# Design review: a minibinder against the ribonuclease P protein component

The starting design was a 66-residue minibinder that laid two helices and a loop against the ribonuclease P protein component from Flavobacteriales. All structures and binding effects described here were computed, and none should be taken as an experimental finding.

Target sequence: MQNFKYPKEEKLKKTNEIALLFEKGKWRTCENLRIILLKDKPSLPIESSKFGVSVSKRYFKKAVHRNRVKRLLRECYRLHKDLYKESFGEKTLAMLFWVSPEMPQKFQDVEVQFIRLCQSQKK

Starting design: MTVKEAFQLLVDAYFEMEEKGPTEETERRYEEARRAFISYLRASGSGNFSLDENNEDFDADDDDDQ

A model of the two together, with the target as the first chain:
């Protein structure tokens, strides 16, 4: 049974996990998406998968616009979690960014890029 | 400087480096901002960094975040 949820246990919030992500993670790029991601390794085990989203004031001055884009990013994760896991692995820390001042007109504008980002990793 | 401010500086430095291309200056600014953010975050202790990840819990603009 597919899991279309984004529960709080999968949200990237803990300061030590965020610090580790930015210390050891690697950036990946696809169109208007950027993701910094750290994969589970024997030398650096990850307890459980955590995912977060961010939209910079650099691109949208109003928080209502940033929050709209963040919701679209979270929806991508919710709907395509199986593809995400196939592409990046079962245990990862990650933060996904939208890096364009252009407001997506519809969910599918972001969804297509998210799918391409995942597929470009070809595990 | 707060953890929130350090995060904003890090993110801005990364995107500036991508937009203008990696140069000695933009790479240095990114690495400096990254080290600072990690340092501030670890100094804050074992808590949650909730500002960006918890926006769905807030109805207000980030500009109104007190």
């Amino acid at each position: 049974m597919q899991n279309f949820k984004y529960p709080k246990e999968e949200k990237l919030k803990k300061t030590n996990e965020i610090a580790l992500l930015f210390e050891k993670g690697k950036w990946r790029t696809c169109e208007n998406l950027r993701i910094i991601l750290l994969k589970d390794k024997p030398s650096l085990p990850i307890e459980s998968s955590k995912f977060g989203v961010s939209v910079s004031k650099r691109y949208f001055k109003k928080a209502v616009h940033r929050n709209r884009v963040k919701r679209l990013l979270r929806e991508c994760y919710r709907l395509h979690k199986d593809l995400y896991k196939e592409s990046f692995g079962e245990k990862t820390l990650a933060m996904l960014f939208w890096v364009s001042p252009e407001m997506p007109q519809k969910f599918q504008d972001v969804e297509v890029q998210f799918i391409r980002l995942c597929q470009s990793q070809k595990k | 400087m707060t953890v929130k401010e350090a995060f904003q500086l890090l993110v801005d430095a990364y995107f500036e480096m991508e937009e203008k291309g990696p140069t000695e200056e933009t790479e240095r600014r990114y690495e400096e901002a990254r080290r600072a953010f990690i340092s501030y975050l670890r100094a804050s202790g074992s808590g949650n960094f909730s500002l960006d990840e918890n926006n769905e819990d807030f109805d207000a603009d980030d500009d109104d975040d007190q």

The binder's first helix lay across the target's strands, with Phe7 against target Phe22, Met95 and Phe97, and Phe15 against a patch including target Tyr59, Phe97 and Val99. Its second helix set Phe37, Ile38 and Leu41 along the target helix bearing Ile18, Ala19 and Phe22. The following loop made backbone hydrogen bonds to target Lys13 and Thr15, then ran into an acidic tail.

Each variant was made from the best design at that point, called the template, and compared with it. Swaps always refer to binder residues.

## 1. Asp52→Asn

Note on Asp52→Asn: predicted binding stayed put. In the binder's loop, Asp52 had formed a salt bridge with target Lys70, and the neutral amide kept that partner through a hydrogen bond. New salt bridges from binder Glu53 to target Arg66 and binder Asp62 to target Lys11 may have offset the lost charge pairing. The starting design remained the template.

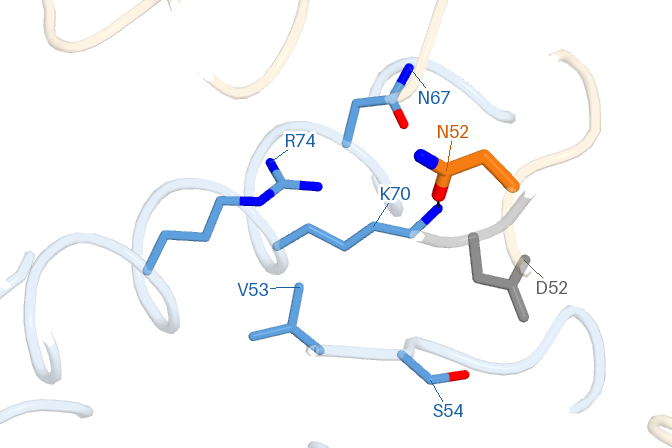
Asp52→Asn near target Asn67, Lys70 and Arg74, with the old side chain in gray, the new one in orange and target residues in blue. In every panel, a dashed line is a polar contact in that particular model; a bond that most other predictions lack is treated as absent in the text.

## 2. Tyr14→Arg

The Tyr14→Arg variant was predicted to gain affinity for the target. On the first helix, tyrosine had rested against target Trp27 and Arg34, whereas arginine kept only Trp27. The binder settled into a different position, and its Phe15 picked up both of those target residues.

Arginine can lie favorably against a tryptophan ring, so the gain may have come from that pairing, from the new seating of Phe15, or from both. This variant became the template.

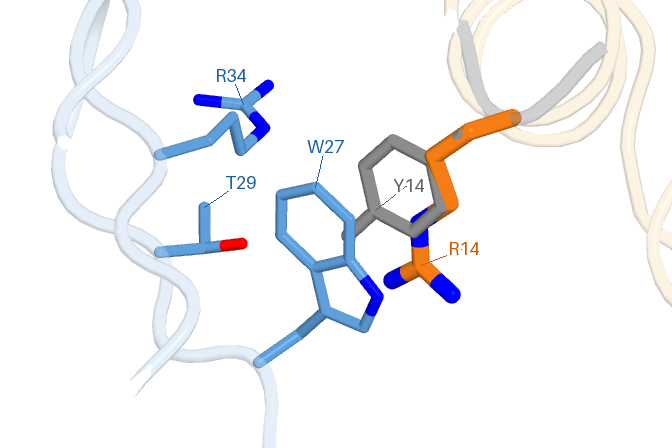
Tyr14→Arg beside target Trp27, Thr29 and Arg34.

## 3. Ala60→Pro

In the Ala60→Pro variant, modelled binding was about as strong as in the template. Alanine, in the tail's short third helix, had no lasting partner, while proline lay against target Arg71. Proline tends to disturb helices, but neither that tendency nor the added contact showed in the outcome. The swap was not kept.

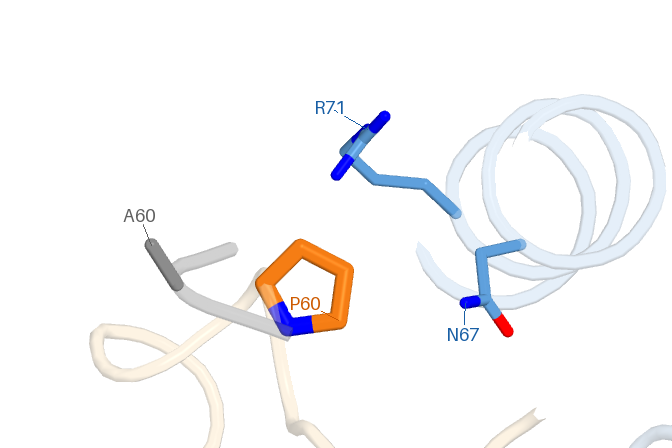
Ala60→Pro with target Asn67 and Arg71.

## 4. Ile38→Phe

With Ile38→Phe, predicted binding went down. Isoleucine on the second helix had met target Phe22 and Glu23, and phenylalanine reached Ala19 as well. Binder Phe49 also gained target Thr15. However, binder Phe37 came away from target Ile18 and Phe22, and binder Tyr30 lost its hydrogen bond to target Trp27. The larger ring probably crowded the fit between the helices at its neighbors' expense. The template kept Ile38.

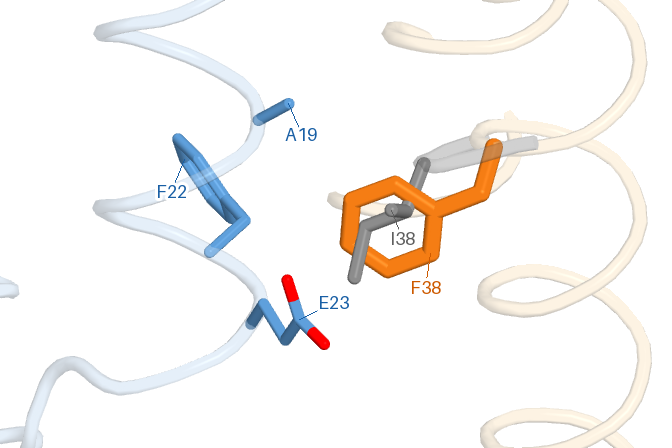
Ile38→Phe facing target Ala19, Phe22 and Glu23.

## 5. Asp62→Glu

The Asp62→Glu variant was expected to keep roughly the template's affinity. Aspartate in the third helix had paired with target Lys11, but the longer glutamate found no regular partner despite carrying the same charge. That salt bridge apparently contributed little, and the template was unchanged.

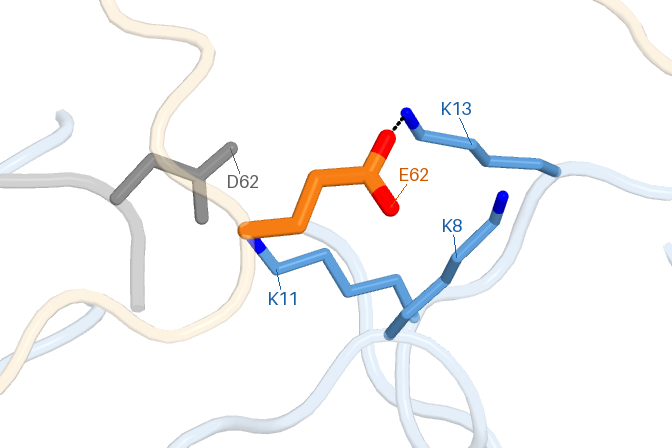
Asp62→Glu near target Lys8, Lys11 and Lys13, with the old binder overlaid on the new pose.

## 6. Phe7→Met

In the Phe7→Met variant, the computed hold on the target was weaker than in the template. The first-helix ring had spanned target Phe22, Met95 and Phe97, and methionine retained only Met95. The binder moved, bringing its Gln8 against target Ser56 but separating its Phe15 from target Tyr59. The hydrogen bond from binder Arg34 to the backbone of target Phe22 also went, as did the salt bridge from binder Asp52 to target Lys70.

A slim, flexible chain seemed a poor substitute for a broad ring among the target's aromatic residues. Phe7 stayed.

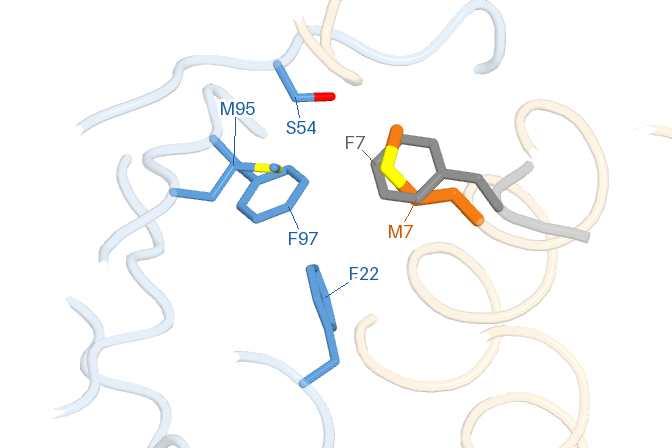
Phe7→Met among target Phe22, Ser54, Met95 and Phe97.

## 7. Ile38→Val

Note on Ile38→Val: predicted binding hardly moved. Valine preserved the contacts with target Phe22 and Glu23, and binder Arg34 now leaned on that same Phe22. Taken with the phenylalanine result, this suggested that a compact branched side chain was enough here, and that trimming was easier to accommodate than added bulk. The swap was not carried forward.

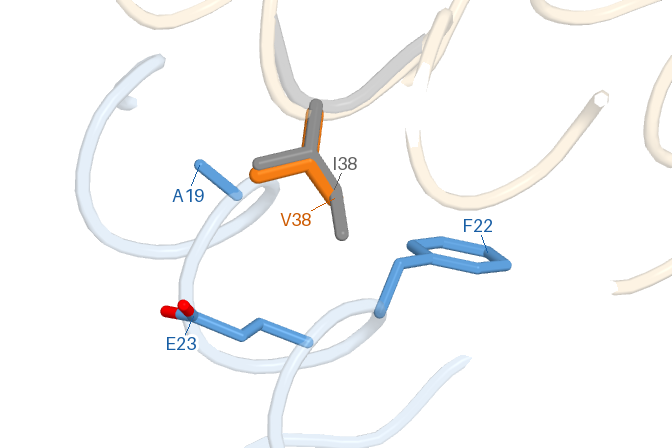
Ile38→Val facing target Ala19, Phe22 and Glu23.

## 8. Asp61→Thr

The Asp61→Thr variant was predicted to retain about the same affinity. Neutral threonine gave up a salt bridge from the third helix to target Arg71 and formed nothing lasting in its place. Exposed charge pairs often add little because water competes for both partners, which may have applied here. The template stood.

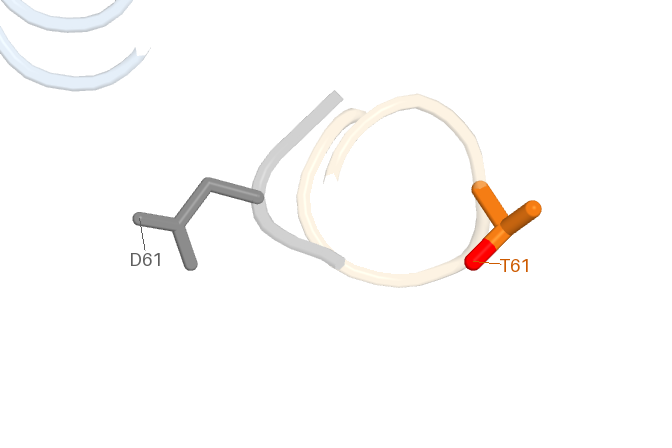
Asp61→Thr with the old binder overlaid on the new pose and no target residue near enough to draw.

## 9. Gln8→His + Val11→Thr

In the Gln8→His + Val11→Thr variant, modelled binding was stronger than in the template. Both positions lay on the first helix. Histidine dropped glutamine's hydrogen bond to target Ser56 without finding another partner, while threonine, similar in shape to valine but more polar, stayed against target Phe97. Binder Phe49 traded target Ile18 for Thr15, and binder Asp59 lost a salt bridge to target Arg74.

These contacts did not explain the gain, and neither swap was tested alone. Both entered the template, joining Arg14.

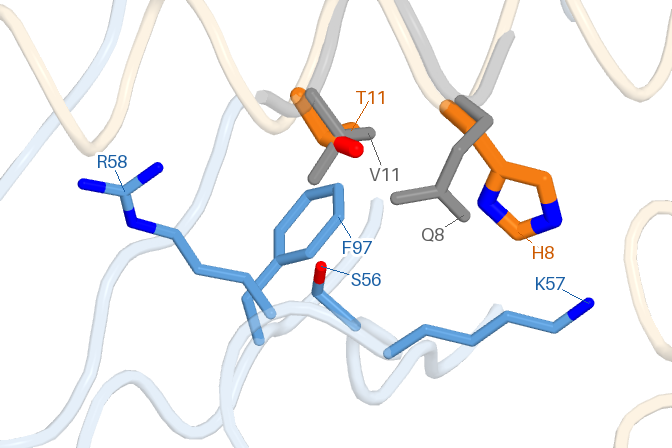
Gln8→His + Val11→Thr with target Ser56, Lys57, Arg58 and Phe97.

## 10. Glu56→Lys

With Glu56→Lys, computed binding stayed level. The third-helix glutamate had no settled partner, and lysine only grazed target Asn67. In the loop, binder Phe49 took over target Ile18 from binder Leu51. Reversing a negative charge might be costly beside so basic a target, but this position was probably too loosely engaged to matter. The swap was set aside.

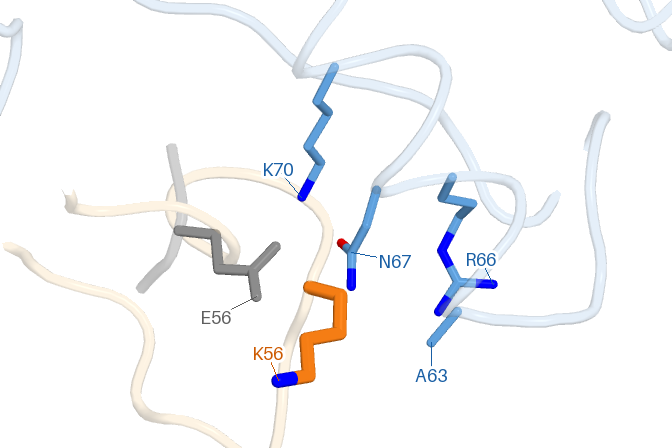
Glu56→Lys near target Arg66, Asn67 and Lys70, with the old binder superimposed on the new pose.

## 11. Asp59→Tyr

The Asp59→Tyr variant was expected to bind about as well as the template. Neither side chain engaged the target consistently from this third-helix position, so the ring apparently had no surface to exploit. Elsewhere, binder Glu16 met target Arg58 and binder Phe49 moved from target Thr15 to Ile18. Binder Glu18 lost its packing against target Arg34, and binder Glu53 its salt bridge to target Lys57. The template was retained.

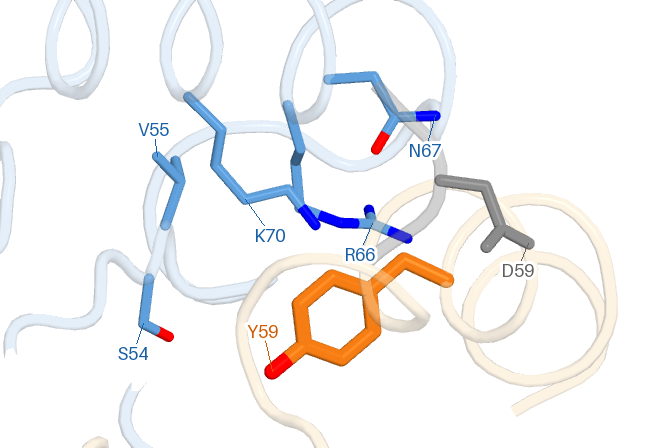
Asp59→Tyr near target Arg66, Asn67 and Lys70, with the old binder overlaid on the new pose.

## 12. Glu56→Lys + Asp57→Glu

In the Glu56→Lys + Asp57→Glu variant, predicted binding roughly matched the template's. Binder position 56 had no persistent contact before or after, and lengthening Asp57 removed only a faint brush with target Lys70 and Arg74. This stretch of the third helix seemed to have little to lose. Neither swap was kept.

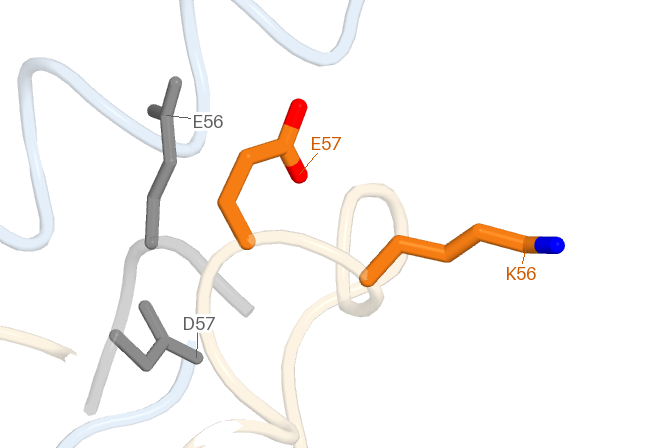
Glu56→Lys + Asp57→Glu with the old binder overlaid on the new pose and no target residue within drawing range.

## 13. Phe7→Ile + Arg42→Leu

Note on Phe7→Ile + Arg42→Leu: predicted binding fell sharply. On the first helix, isoleucine held target Met95 but lost the ring's contacts with Phe22, Ser54 and Phe97. On the second, leucine lost both arginine's contact with target Ala19 and its salt bridge to Glu23.

The binder repositioned, and its Arg34 and Ile38 left target Phe22. New contacts from binder His8 to target Ser54, and from binder Thr11 to target Phe22 and Trp27, evidently did not compensate. The result agreed with the earlier cost of removing the Phe7 ring, although the share due to each swap was unknown. Both were discarded.

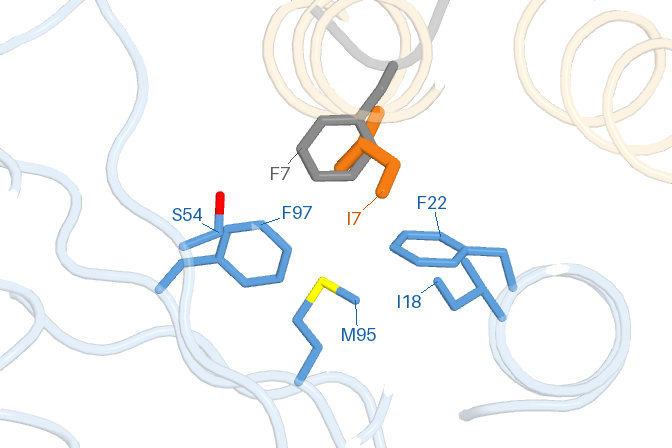
The Phe7→Ile swap among target Ile18, Phe22, Ser54, Met95 and Phe97.

## 14. Asp64→Thr

The Asp64→Thr variant kept approximately the template's computed affinity. Near the end of the tail, aspartate had only skimmed target Tyr6 and Pro7, and threonine made no regular contact. Neighboring binder Asp63 gained a salt bridge to target Arg78 without evident net benefit. The template did not change.

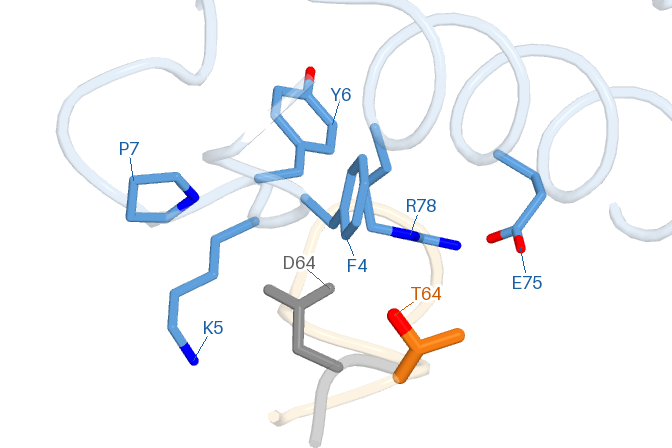
Asp64→Thr with target Tyr6, Pro7, Glu75 and Arg78.

## 15. Glu53→Ala

In the Glu53→Ala variant, the modelled interaction was about as strong as in the template. Shortening this loop residue removed salt bridges to target Lys57 and Arg66, and binder Phe49 slipped off target Thr15. The glutamate had looked well connected, yet its charge pairs appeared dispensable. The swap was not adopted.

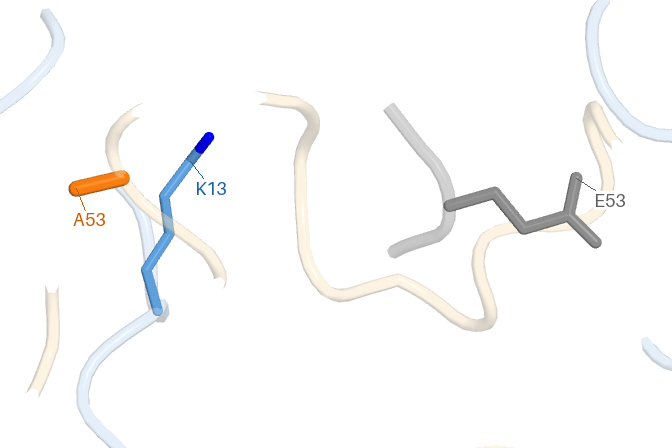
Glu53→Ala with target Lys13, the old binder superimposed on the new pose.

## 16. Asp12→Trp + Arg14→Met

With Asp12→Trp + Arg14→Met, predicted binding dropped steeply. On the first helix, tryptophan replaced a salt bridge to target Arg58 with packing against the same residue, while methionine kept target Trp27 and added Phe97. The binder sat differently: its Phe7 lost target Phe22, its Thr11 lost target Phe97, and its Phe15 exchanged target Trp27 for Arg58. Binder Asp59 gained a salt bridge to target Arg71.

Replacing both charged residues with hydrophobic ones may have pulled the helix out of its favorable seat, but neither swap could be blamed alone. The template kept Asp12 and Arg14.

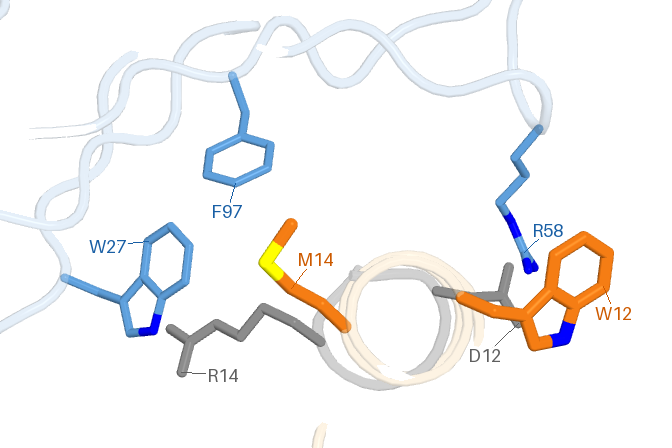
Asp12→Trp + Arg14→Met beside target Trp27, Arg58 and Phe97.

## 17. Phe15→Met + Phe58→Thr

The Phe15→Met + Phe58→Thr variant was predicted to lose affinity. Methionine on the first helix kept target Tyr59 and Val99 and reached Arg58, but gave up Trp27, Arg34 and Phe97. In the third helix, Phe58 had rested on target Lys13, whereas threonine merely brushed target Asn67.

As the binder shifted, its Ser46 replaced Gly45 in a backbone hydrogen bond to target Thr15, and its Glu56 paired with target Arg66. Losing the broad Phe15 contact was a plausible cause, though Phe58 may also have mattered. Neither swap went forward.

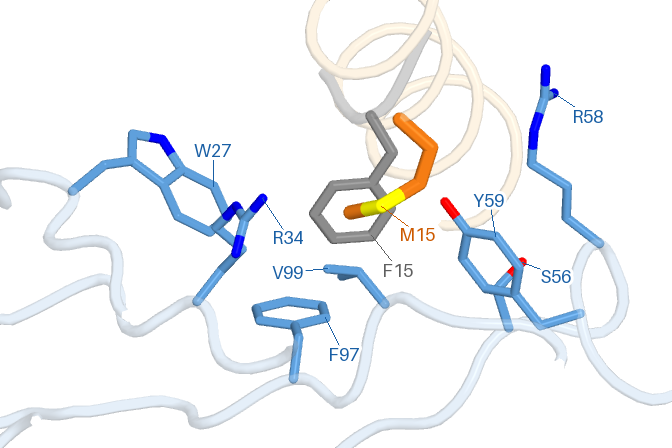
The Phe15→Met swap among target Trp27, Arg34, Arg58, Tyr59, Phe97 and Val99.

## 18. Glu56→Asp

In the Glu56→Asp variant, expected binding was on a par with the template's. Neither acid held a target residue from this third-helix position, consistent with its earlier tolerance of lysine. The template stayed as it was.

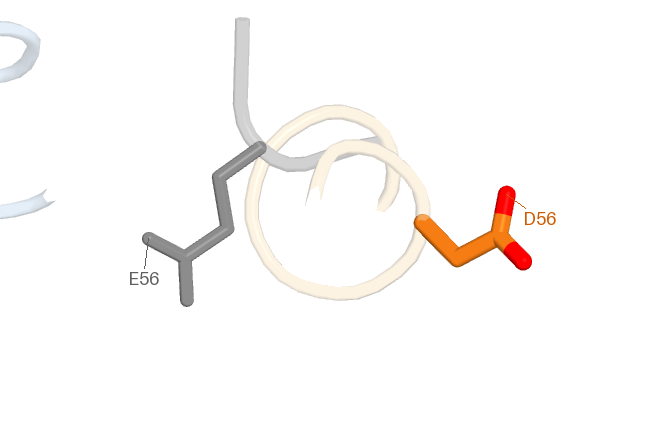
Glu56→Asp with the old binder overlaid on the new pose and no target residue close enough to show.

## 19. Asn48→Asp

Note on Asn48→Asp: predicted binding held about steady. Both similarly sized loop residues lay against target Lys13, and the added negative charge produced no salt bridge with it. Shape may have mattered more than charge at this contact. The template kept Asn48.

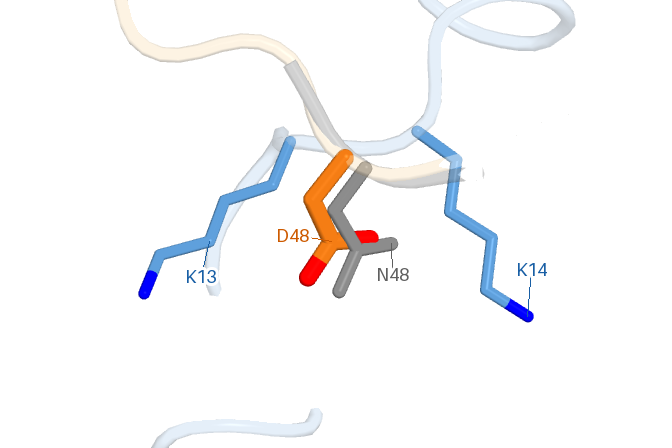
Asn48→Asp beside target Lys13 and Lys14.

## The resulting design

The best design was variant 9, which carried Gln8→His + Val11→Thr + Tyr14→Arg relative to the start. It was predicted to bind better than the starting design, and its interface was modelled with confidence.

Final sequence: MTVKEAFHLLTDARFEMEEKGPTEETERRYEEARRAFISYLRASGSGNFSLDENNEDFDADDDDDQ

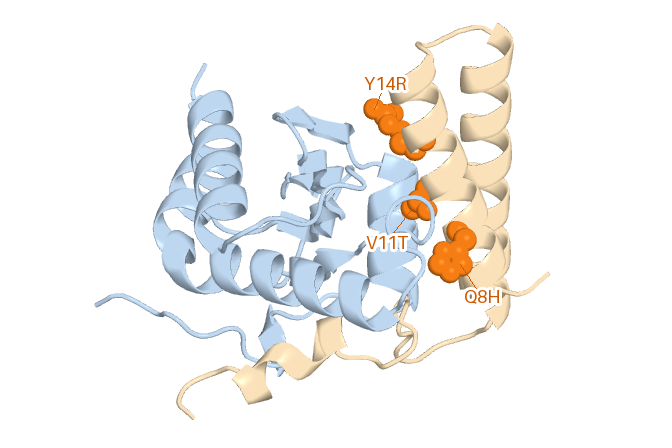
The final complex, with the target in pale blue, the binder in pale orange and the changed side chains His8, Thr11 and Arg14 as orange spheres.

## What this target wants from a binder

The predictions favored aromatic rings at binder positions 7 and 15, the first covering target Phe22, Met95 and Phe97, and the second the patch around target Trp27, Tyr59 and Val99. The evidence was firmest for Phe7, which was replaced on its own. Arginine was preferred to tyrosine at binder position 14, beside target Trp27, and His8 and Thr11 were favored as a pair. Binder Asp12, Glu18 and Glu19 bordered this surface with salt bridges to target Arg34 and Arg58, although their individual value was not tested.

Along the target's helix, the models favored a compact branched residue, isoleucine or valine, at binder position 38. It sat among hydrophobic binder Phe37 and Leu41, with Arg42 reaching target Glu23 and the loop backbone bonding to target Lys13 and Thr15. Swaps of acidic residues from binder position 52 onward made little predicted difference, even when they broke salt bridges.

The predictions argued against replacing the Phe7 ring with a nonaromatic chain or putting a bulky ring at position 38. With less certainty about the individual swaps, they also argued against removing the binder's Phe15 and Phe58 rings, or trading its charged Asp12, Arg14 and Arg42 for hydrophobic side chains.